Engineer: The target is an iron-binding zinc finger CDGSH type domain-containing protein from Ecdysozoa.

Target sequence: MGYSPLQQAQYSTVKDWIIGIGALIGSALFGYYIGMHLSKKKTRINSKIKLSIDKVAETVDLEDIGEQKVFCRCWKSNNWPYCDGSHNKHNQVTGDNVGPLIVKKTRA

Starting nanobody, numbered sequentially along the chain: QVQLQESGGGLVQPGGSLRLSCSASGSDFDILNAGWYRQALGKQRELVANIGSDGSTDYIDSVKGRFTISRDNAKNMVYLQMNSLKPEDTAVYFCNALVMRKGRGYDSGFYWGQGTQVTVSS

Computed backbone of the complex, before any changes:
Amino acid sequence: MGYSPLQQAQYSTVKDWIIGIGALIGSALFGYYIGMHLSKKKTRINSKIKLSIDKVAETVDLEDIGEQKVFCRCWKSNNWPYCDGSHNKHNQVTGDNVGPLIVKKTRA
Amino acid sequence: QVQLQESGGGLVQPGGSLRLSCSASGSDFDILNAGWYRQALGKQRELVANIGSDGSTDYIDSVKGRFTISRDNAKNMVYLQMNSLKPEDTAVYFCNALVMRKGRGYDSGFYWGQGTQVTVSS
């Protein structure tokens, strides 16, 4: 006893839906998996400054500030710890919104 | 005190060119980094072009190939050559510089010009 042509057509349609749904789910899971692996790349904040030492820290005495100093927060300055404007290039390349720390001694 | 003064703005037809100038005045200073920003009516100010102390330049995508930033350290001038201007380039253009004052302690800070209007219309 085989299936009638109509029953075979209905079975094929259901099978096609199951296969299609499975392919959609599989593609979504694969895309999620690929996206997770790409996003798990270690993001190093300091990629440039004094990489051979355990921890990079800088001390600045208040008397050394003068009127105003501008400090790097992008870790890209060639004059670290002071800003040299490198955050502008960093932002253009990465879409980030980093700016420096501005320390000034007095107001008017 | 360092002061920045823009010049060179004006009205131009689409496809035309303008050269903006930014003059920095004051005593005993160096420009570490400079840039041109623009602000269209009702929009936020955006960086257009940037130039570092080593002469390296960066541009936003919409102006690449059309705008050129340059500097003349001897004259304390920063320039923006704007070619192939489009109506969407219409904005007030501001010069910004990170300046280091020479002397004991080497103070630094950002300075802005007053802006110069650029209008591109047919």
């Amino acid at each position: 006893m085989g299936y009638s042509p109509l029953q075979q057509a209905q079975y094929s349609t259901v099978k096609d839906w199951i296969i299609g749904i499975g392919a959609l789910i599989g593609s979504a899971l694969f895309g999620y998996y690929i996206g997770m692996h790409l996003s798990k790349k270690k993001t190093r904040i300091n990629s440039k400054i004094k990489l051979s030492i355990d921890k990079v820290a800088e001390t600045v005495d208040l008397e050394d500030i003068g009127e105003q100093k501008v400090f790097c927060r992008c870790w890209k300055s060639n004059n670290w710890p002071y800003c040299d404007g490198s955050h502008n290039k960093h932002n253009q390349v990465t879409g980030d919104n980093v700016g420096p720390l501005i320390v000034k001694k007095t107001r008017a | 005190q360092v002061q920045l003064q823009e010049s060179g703005g004006g009205l131009v037809q689409p496809g035309g060119s303008l050269r903006l100038s930014c003059s920095a005045s004051g005593s005993d200073f160096d420009i570490l980094n400079a840039g041109w920003y623009r602000q269209a009516l009702g929009k936020q100010r955006e960086l257009v072009a940037n130039i570092g102390s080593d002469g390296s330049t960066d541009y936003i995508d919409s102006v690449k190939g059309r705008f050129t930033i340059s500097r003349d350290n001897a004259k304390n001038m920063v320039y923006l050559q704007m070619n192939s201007l489009k109506p969407e380039d219409t904005a007030v253009y501001f010069c910004n510089a990170l300046v280091m004052r020479k002397g004991r302690g080497y103070d630094s800070g950002f300075y802005w010009g007053q802006g110069t209007q650029v209008t591109v219309s047919s």

Analyst: All structures and binding outcomes here come from computation rather than measurement.

Engineer: What is the expected binding outcome of L32I+D58F+G109L in the nanobody?

Analyst: Probably weaker binding than the start. These substitutions put hydrophobic side chains in CDR1, CDR2 and CDR3, respectively. Neither design settles into a reliable pose, so there are no contacts to explain the drop. The starting sequence remains the current lead.

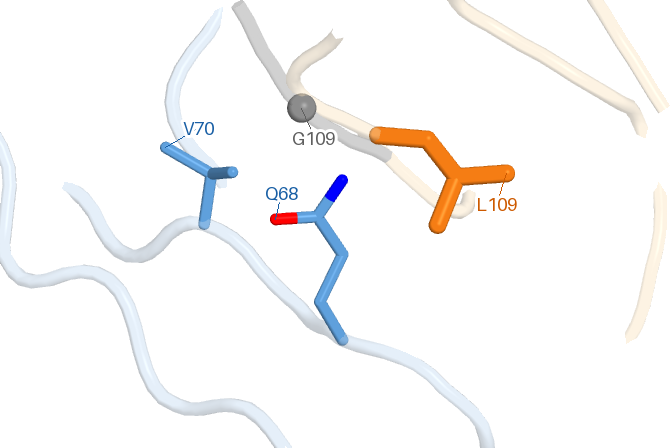
G109L near target Q68 and V70, with the old side chain gray, the new one orange and target residues blue. Only one of the repeated predictions is pictured each time, with dashes for its possible hydrogen bonds; only those that persist from model to model count as bonds in the text.

Engineer: Tighter or looser predicted binding after N33L+Y106H?

Analyst: Looser. CDR1 trades an amide for a hydrocarbon side chain, and CDR3 gets a smaller, more polar ring. The placement is still uncertain, leaving the cause unknown, and neither substitution stays.

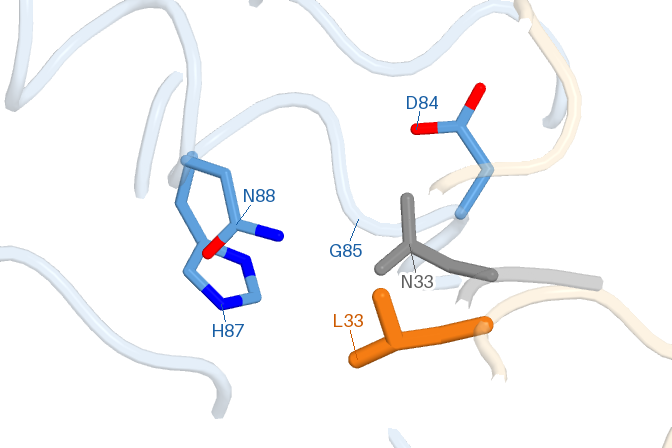
N33L with target D84, G85, H87 and N88.

Engineer: Is it correct to say that N33S+G109F outperforms the current lead in predicted binding?

Analyst: Yes, and a well-defined pose appears. The nanobody's S33 hydrogen-bonds to the backbone of target D84, while its F109 rests against target E67 and Q68. A small hydroxyl can reach an exposed loop backbone, and a ring can cover the carbon stems of polar side chains. Either could be responsible, and both carry forward.

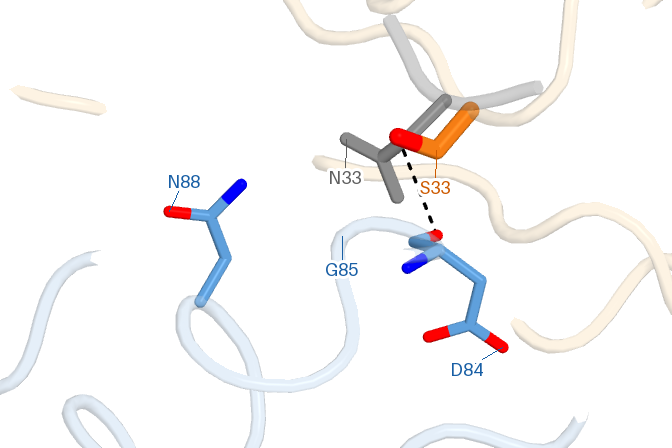
N33S with target D84, G85 and N88.

Engineer: Compare S33K+R101L+S108A with the current lead: which is predicted to bind more tightly?

Analyst: The current lead, by a wide margin. The variant loses its defined pose. It gives up the S33 hydroxyl that reaches target D84, the R101 salt bridge to target E67, and the S108 hydroxyl that bonds to the backbone of target V70. Their shares of the loss can't be separated.

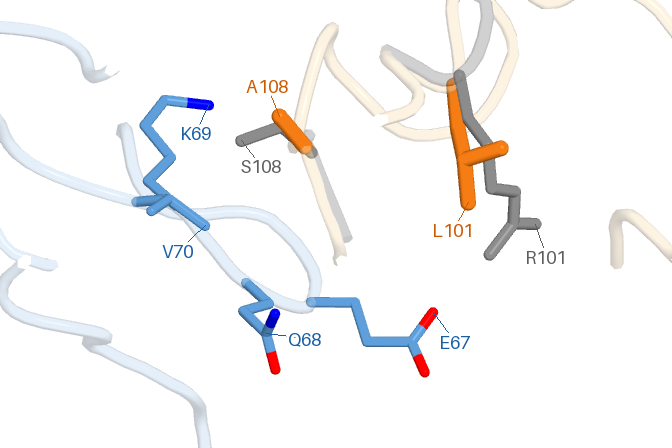
S108A and R101L laid onto the earlier design's pose, with target E67, Q68, K69 and V70.

Engineer: What binding outcome should we expect from S108G alone?

Analyst: Probably much weaker binding, with no dependable pose. In the current lead, CDR3's S108 pairs backbone to backbone with Q68 on a target strand, and its hydroxyl reaches target V70. Glycine removes that side chain and makes the backbone more flexible, which plausibly makes the pairing harder to hold.

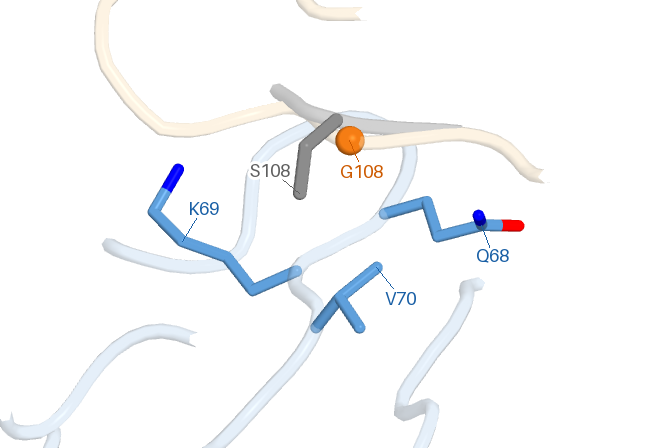
S108G with target Q68, K69 and V70.

Engineer: Does D58I+R101I tighten or loosen predicted binding?

Analyst: Neither, really. In CDR2, D58 lies against target K89, whereas I58 spreads across N88, K89 and Q92 on that helix. Meanwhile, I101 gives up the salt bridge to target E67, and the nanobody's S33 loses its hydrogen bond. Gains and losses may cancel, and the current lead stays. The salt bridge, at least, is not indispensable.

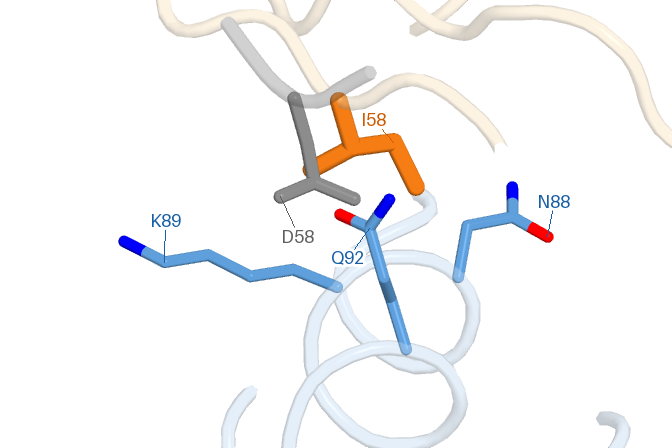
D58I with target N88, K89 and Q92.

Engineer: Is Y59F+S108L predicted to outperform the current lead?

Analyst: No, it underperforms, and its placement becomes uncertain. CDR2's Y59 bonds to target Q92 through its own backbone, which phenylalanine could in principle still do. Leucine at 108 replaces the hydroxyl that reaches target V70 with a branched side chain. That might fit poorly, but this pair doesn't isolate it.

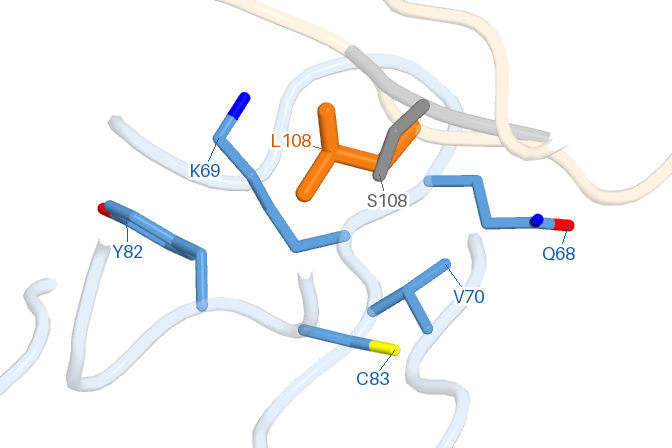
S108L with target Q68, K69, V70, Y82 and C83.

Engineer: Which binds more tightly in the predictions, Y59H+F109N or the current lead?

Analyst: The current lead, by far. No reliable pose survives. Asparagine is small and polar, a poor stand-in for the F109 ring against target E67 and Q68. That is a plausible cause, though histidine also changes the nanobody residue bonded to target Q92.

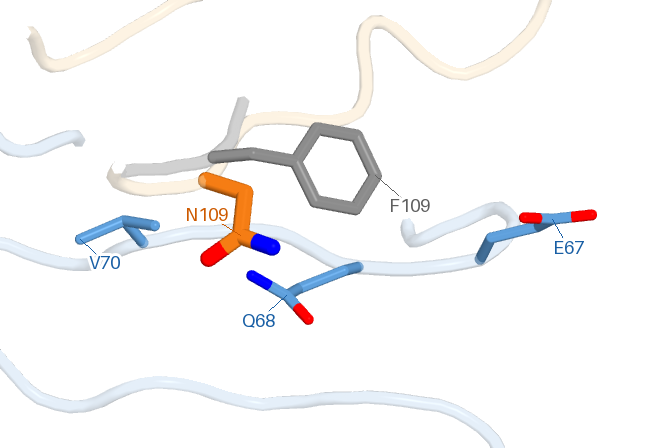
F109N with target E67, Q68 and V70.

Engineer: What is the expected effect of D58R+L98E+D107E on binding?

Analyst: Probably a large loss, with no settled pose. CDR3's L98 nestles against target V70, C83 and D84, an awkward place for a negative charge. Its D107 bonds to the target backbone from G66 to Q68 and forms a salt bridge with K69, geometry a longer glutamate may miss. Arginine at 58 could also repel target K89. Any of these might contribute.

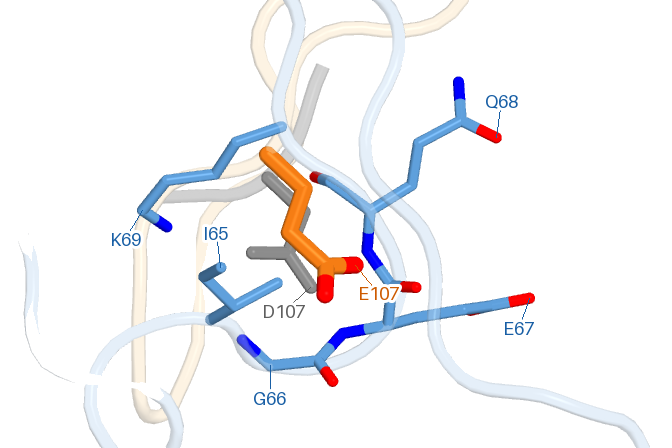
D107E laid onto the earlier design's pose, with target I65, G66, E67, Q68 and K69.

Engineer: Is predicted binding tighter or looser with G105H?

Analyst: Tighter. CDR3's G105 offers only a backbone hydrogen bond to target K69. Histidine keeps it, adds one to the backbone of target E63, and lies along D64, I65 and G66. A ring that both covers surface and hydrogen-bonds seems well suited to this stretch. Although the nanobody's D107 loses its bond to target Q68, H105 joins the current lead.

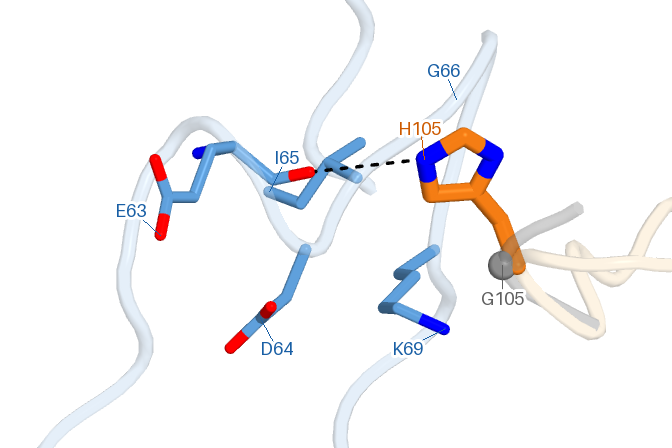
G105H with target E63, D64, I65, G66 and K69.

Engineer: Would you say G52I+K102L+S108M beats the current lead in predicted binding?

Analyst: Yes. Where CDR2's G52 makes no lasting contact, isoleucine meets target D84 and G85. M108 keeps the backbone pairing with target Q68 and trades serine's hydrogen bond for packing against V70 and Y82, which suits a flexible hydrophobic chain. Nanobody position 102 has no stable contact before or after.

Elsewhere, the nanobody's N50, D54 and Y106 gain hydrogen bonds to target G85, N78 and K69, respectively, while its Y59 loses the bond to Q92 and its L98 loses contact with D84. The added packing may explain the gain, but the credit stays with the set, and all three carry forward.

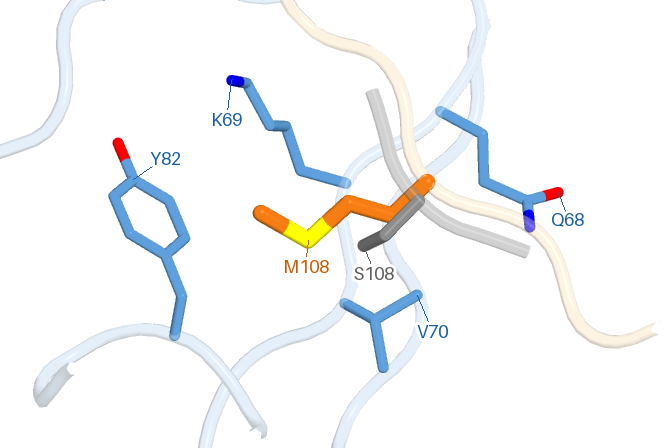
S108M with target Q68, K69, V70 and Y82.

Engineer: Between S33F+D54I+D107W and the current lead, which should bind more tightly?

Analyst: The current lead is predicted to be far stronger, and the variant has no clear pose. Isoleucine can't replace D54's hydrogen bond to target N78. Tryptophan removes D107's charge from beside target E67, but also the carboxylate that bonds to the G66 and E67 backbone. Phenylalanine may crowd target D84 and G85, which S33 now only brushes.

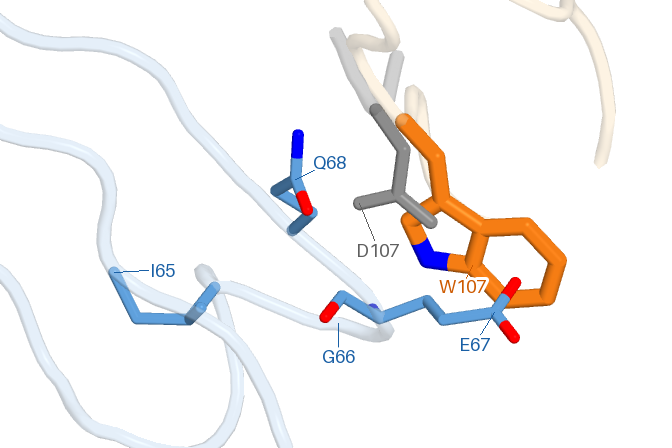
D107W with target I65, G66, E67 and Q68.

Engineer: What do the predictions expect from Y59P+R101Y+F109L?

Analyst: Probably much weaker binding. Y101 loses the salt bridge to target E67, and L109 merely grazes Q68, where phenylalanine covers both. Nanobody position 59 only skims target Q92 either way. The nanobody's D58 and M108 gain contacts, but H105, Y106 and D107 each lose one, suggesting that CDR3's hold loosens more broadly.

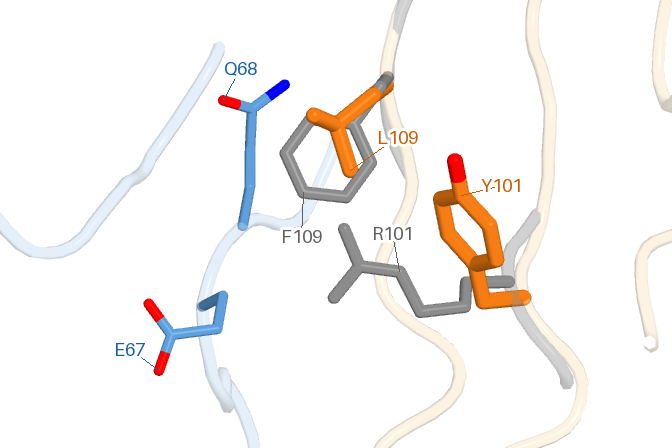
F109L and R101Y with target E67 and Q68.

Engineer: Tighter or looser after D58V+G103S, as modelled?

Analyst: Tighter, and both substitutions enter the current lead. V58 extends aspartate's contact with target K89 to N88 and Q92, as isoleucine does earlier, so a compact branched side chain seems to suit this helix. The nanobody's L98 regains target D84, while its N50 loses the bond to G85. CDR3 position 103 makes no lasting contact either way, although serine could help by stiffening the loop.

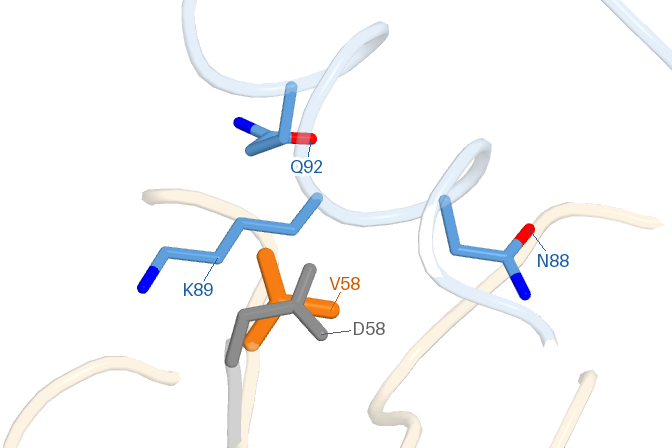
D58V with target N88, K89 and Q92.

Engineer: Is it fair to expect D54N+M108K to outperform the current lead?

Analyst: No, it is predicted to fall far short. N54 loses the hydrogen bond to target N78. K108 preserves methionine's contacts with target Q68, V70 and Y82, but brings a charge to a largely hydrophobic patch, which may be costly. At target K69, the nanobody gains a salt bridge from D107 and loses a hydrogen bond from Y106. The contacts alone don't account for so large a drop.

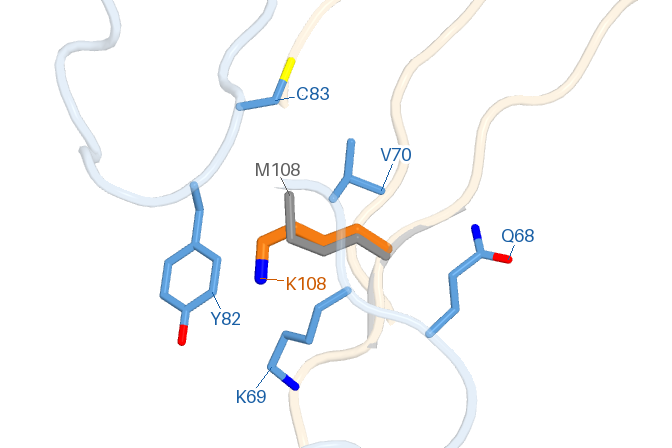
M108K with target Q68, K69, V70, Y82 and C83.

Engineer: Compare F110V with the current lead: which has the tighter predicted binding?

Analyst: The current lead. CDR3's F110 sits against a hydrophobic cluster of target V70, P100 and I102, and valine keeps no stable contact there. With only one substitution, the inference is fairly direct: valine is too short to fill the space the ring occupies.

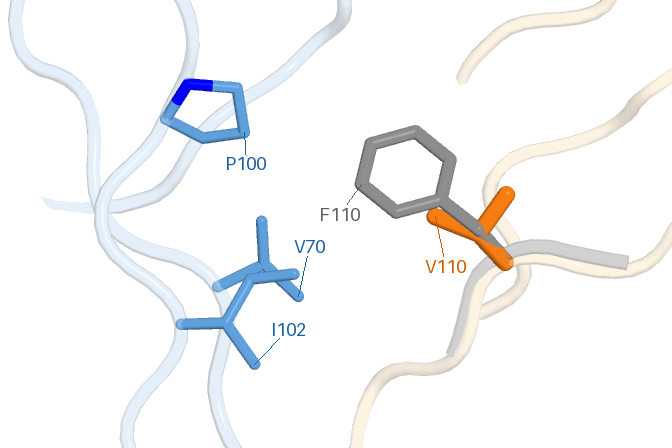
F110V with target V70, P100 and I102.

Engineer: What is the expected binding outcome of Y59E+H105T+D107I?

Analyst: Probably diminished binding. T105 loses histidine's hydrogen bonds and only brushes the target loop. I107 still touches target E67 but can't bond to the backbone from G66 to Q68, and the nanobody's R101 salt bridge disappears too. Position 59 remains marginal beside target Q92. The lost polar contacts seem to outweigh any relief from removing D107's charge near target E67.

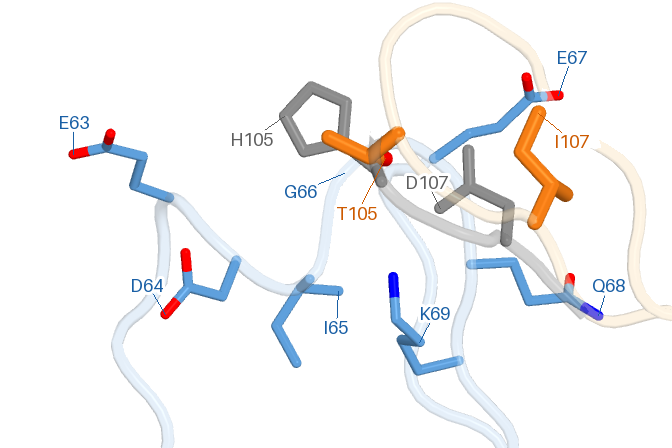
D107I and H105T with target E63, D64, I65, G66, E67, Q68 and K69.

Engineer: Does F109A make predicted binding tighter or looser?

Analyst: Looser. Alanine makes only glancing contact with target Q68 and V70, in place of the ring's cover over E67 and Q68. The nanobody also loses R101's salt bridge, H105's contact with target I65 and Y106's bond to target K69. This suggests that F109 helps position the surrounding CDR3 loop.

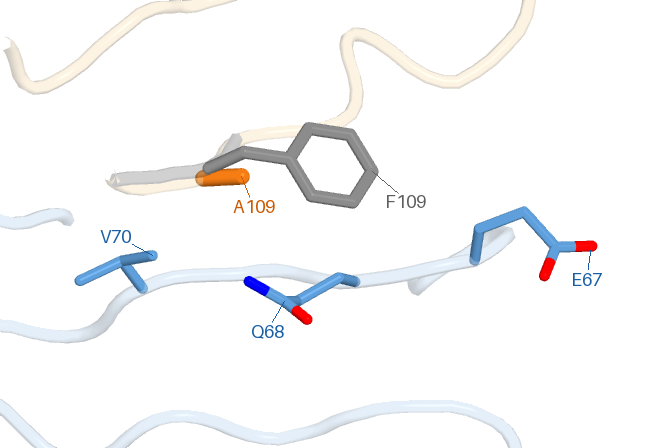
F109A with target E67, Q68 and V70.

Engineer: Is it correct that V58F+Y106R+M108S outperforms the current lead in the predictions?

Analyst: No, it underperforms. F58 touches only target K89, losing N88 and Q92 despite its greater size. R106 loses the backbone bond to target K69, perhaps through charge repulsion. S108 keeps the pairing with target Q68 but gives up the packing against V70 and Y82, and the nanobody's D107 loses its bond to Q68. Several of these losses may add together.

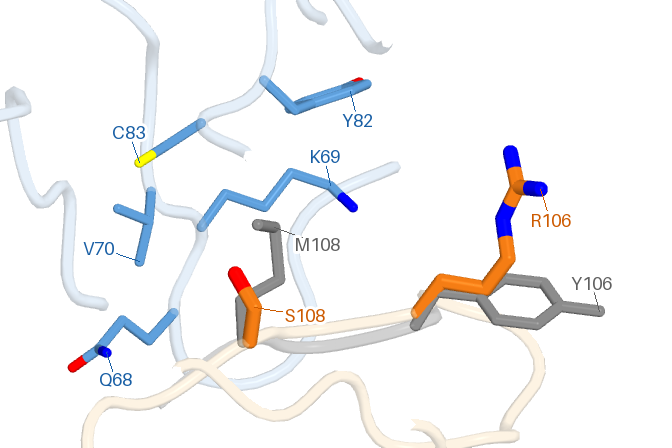
M108S and Y106R with target Q68, K69, V70, Y82 and C83.

Engineer: Which design comes out best overall?

Analyst: The one carrying N33S+G52I+D58V+K102L+G103S+G105H+S108M+G109F. It has a confidently modelled interface and is predicted to bind far better than the start.

Its sequence: QVQLQESGGGLVQPGGSLRLSCSASGSDFDILSAGWYRQALGKQRELVANIISDGSTVYIDSVKGRFTISRDNAKNMVYLQMNSLKPEDTAVYFCNALVMRLSRHYDMFFYWGQGTQVTVSS

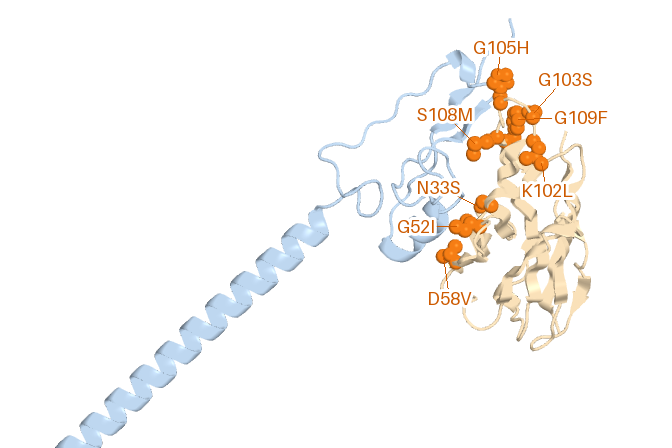
The whole final complex, with the target pale blue, the nanobody pale orange and side chains that differ from the start as orange spheres.

Engineer: What does this target want from a binder?

Analyst: The predictions favor a CDR3 that follows the target from E63 to V70, combining backbone hydrogen bonds with hydrophobic cover. On the nanobody, that means histidine at 105 along target E63 to G66, the Y106 backbone at target K69, and aspartate at 107 for the backbone from G66 to Q68. Position 108 pairs with target Q68, with methionine reaching V70 and Y82. Phenylalanines at 109 and 110 cover target E67 and Q68 and the V70, P100 and I102 cluster, respectively. L98 fits against target V70, C83 and D84, while R101 adds a salt bridge to E67 that appears less essential.

In CDR2, they favor compact hydrophobic side chains at 52 and 58, against the target's D84 and G85 loop and its N88 to Q92 helix, plus aspartate at 54 for target N78. The nanobody's N50 and framework L47 also meet target N88. Those preferences are less certain, since none is tested alone.

The clearest things to avoid are glycine at nanobody position 108 and small side chains at 109 or 110. Combined substitutions also argue, more tentatively, against charges at 98 or 108, large side chains at 33 or 58, and replacing D54 or D107.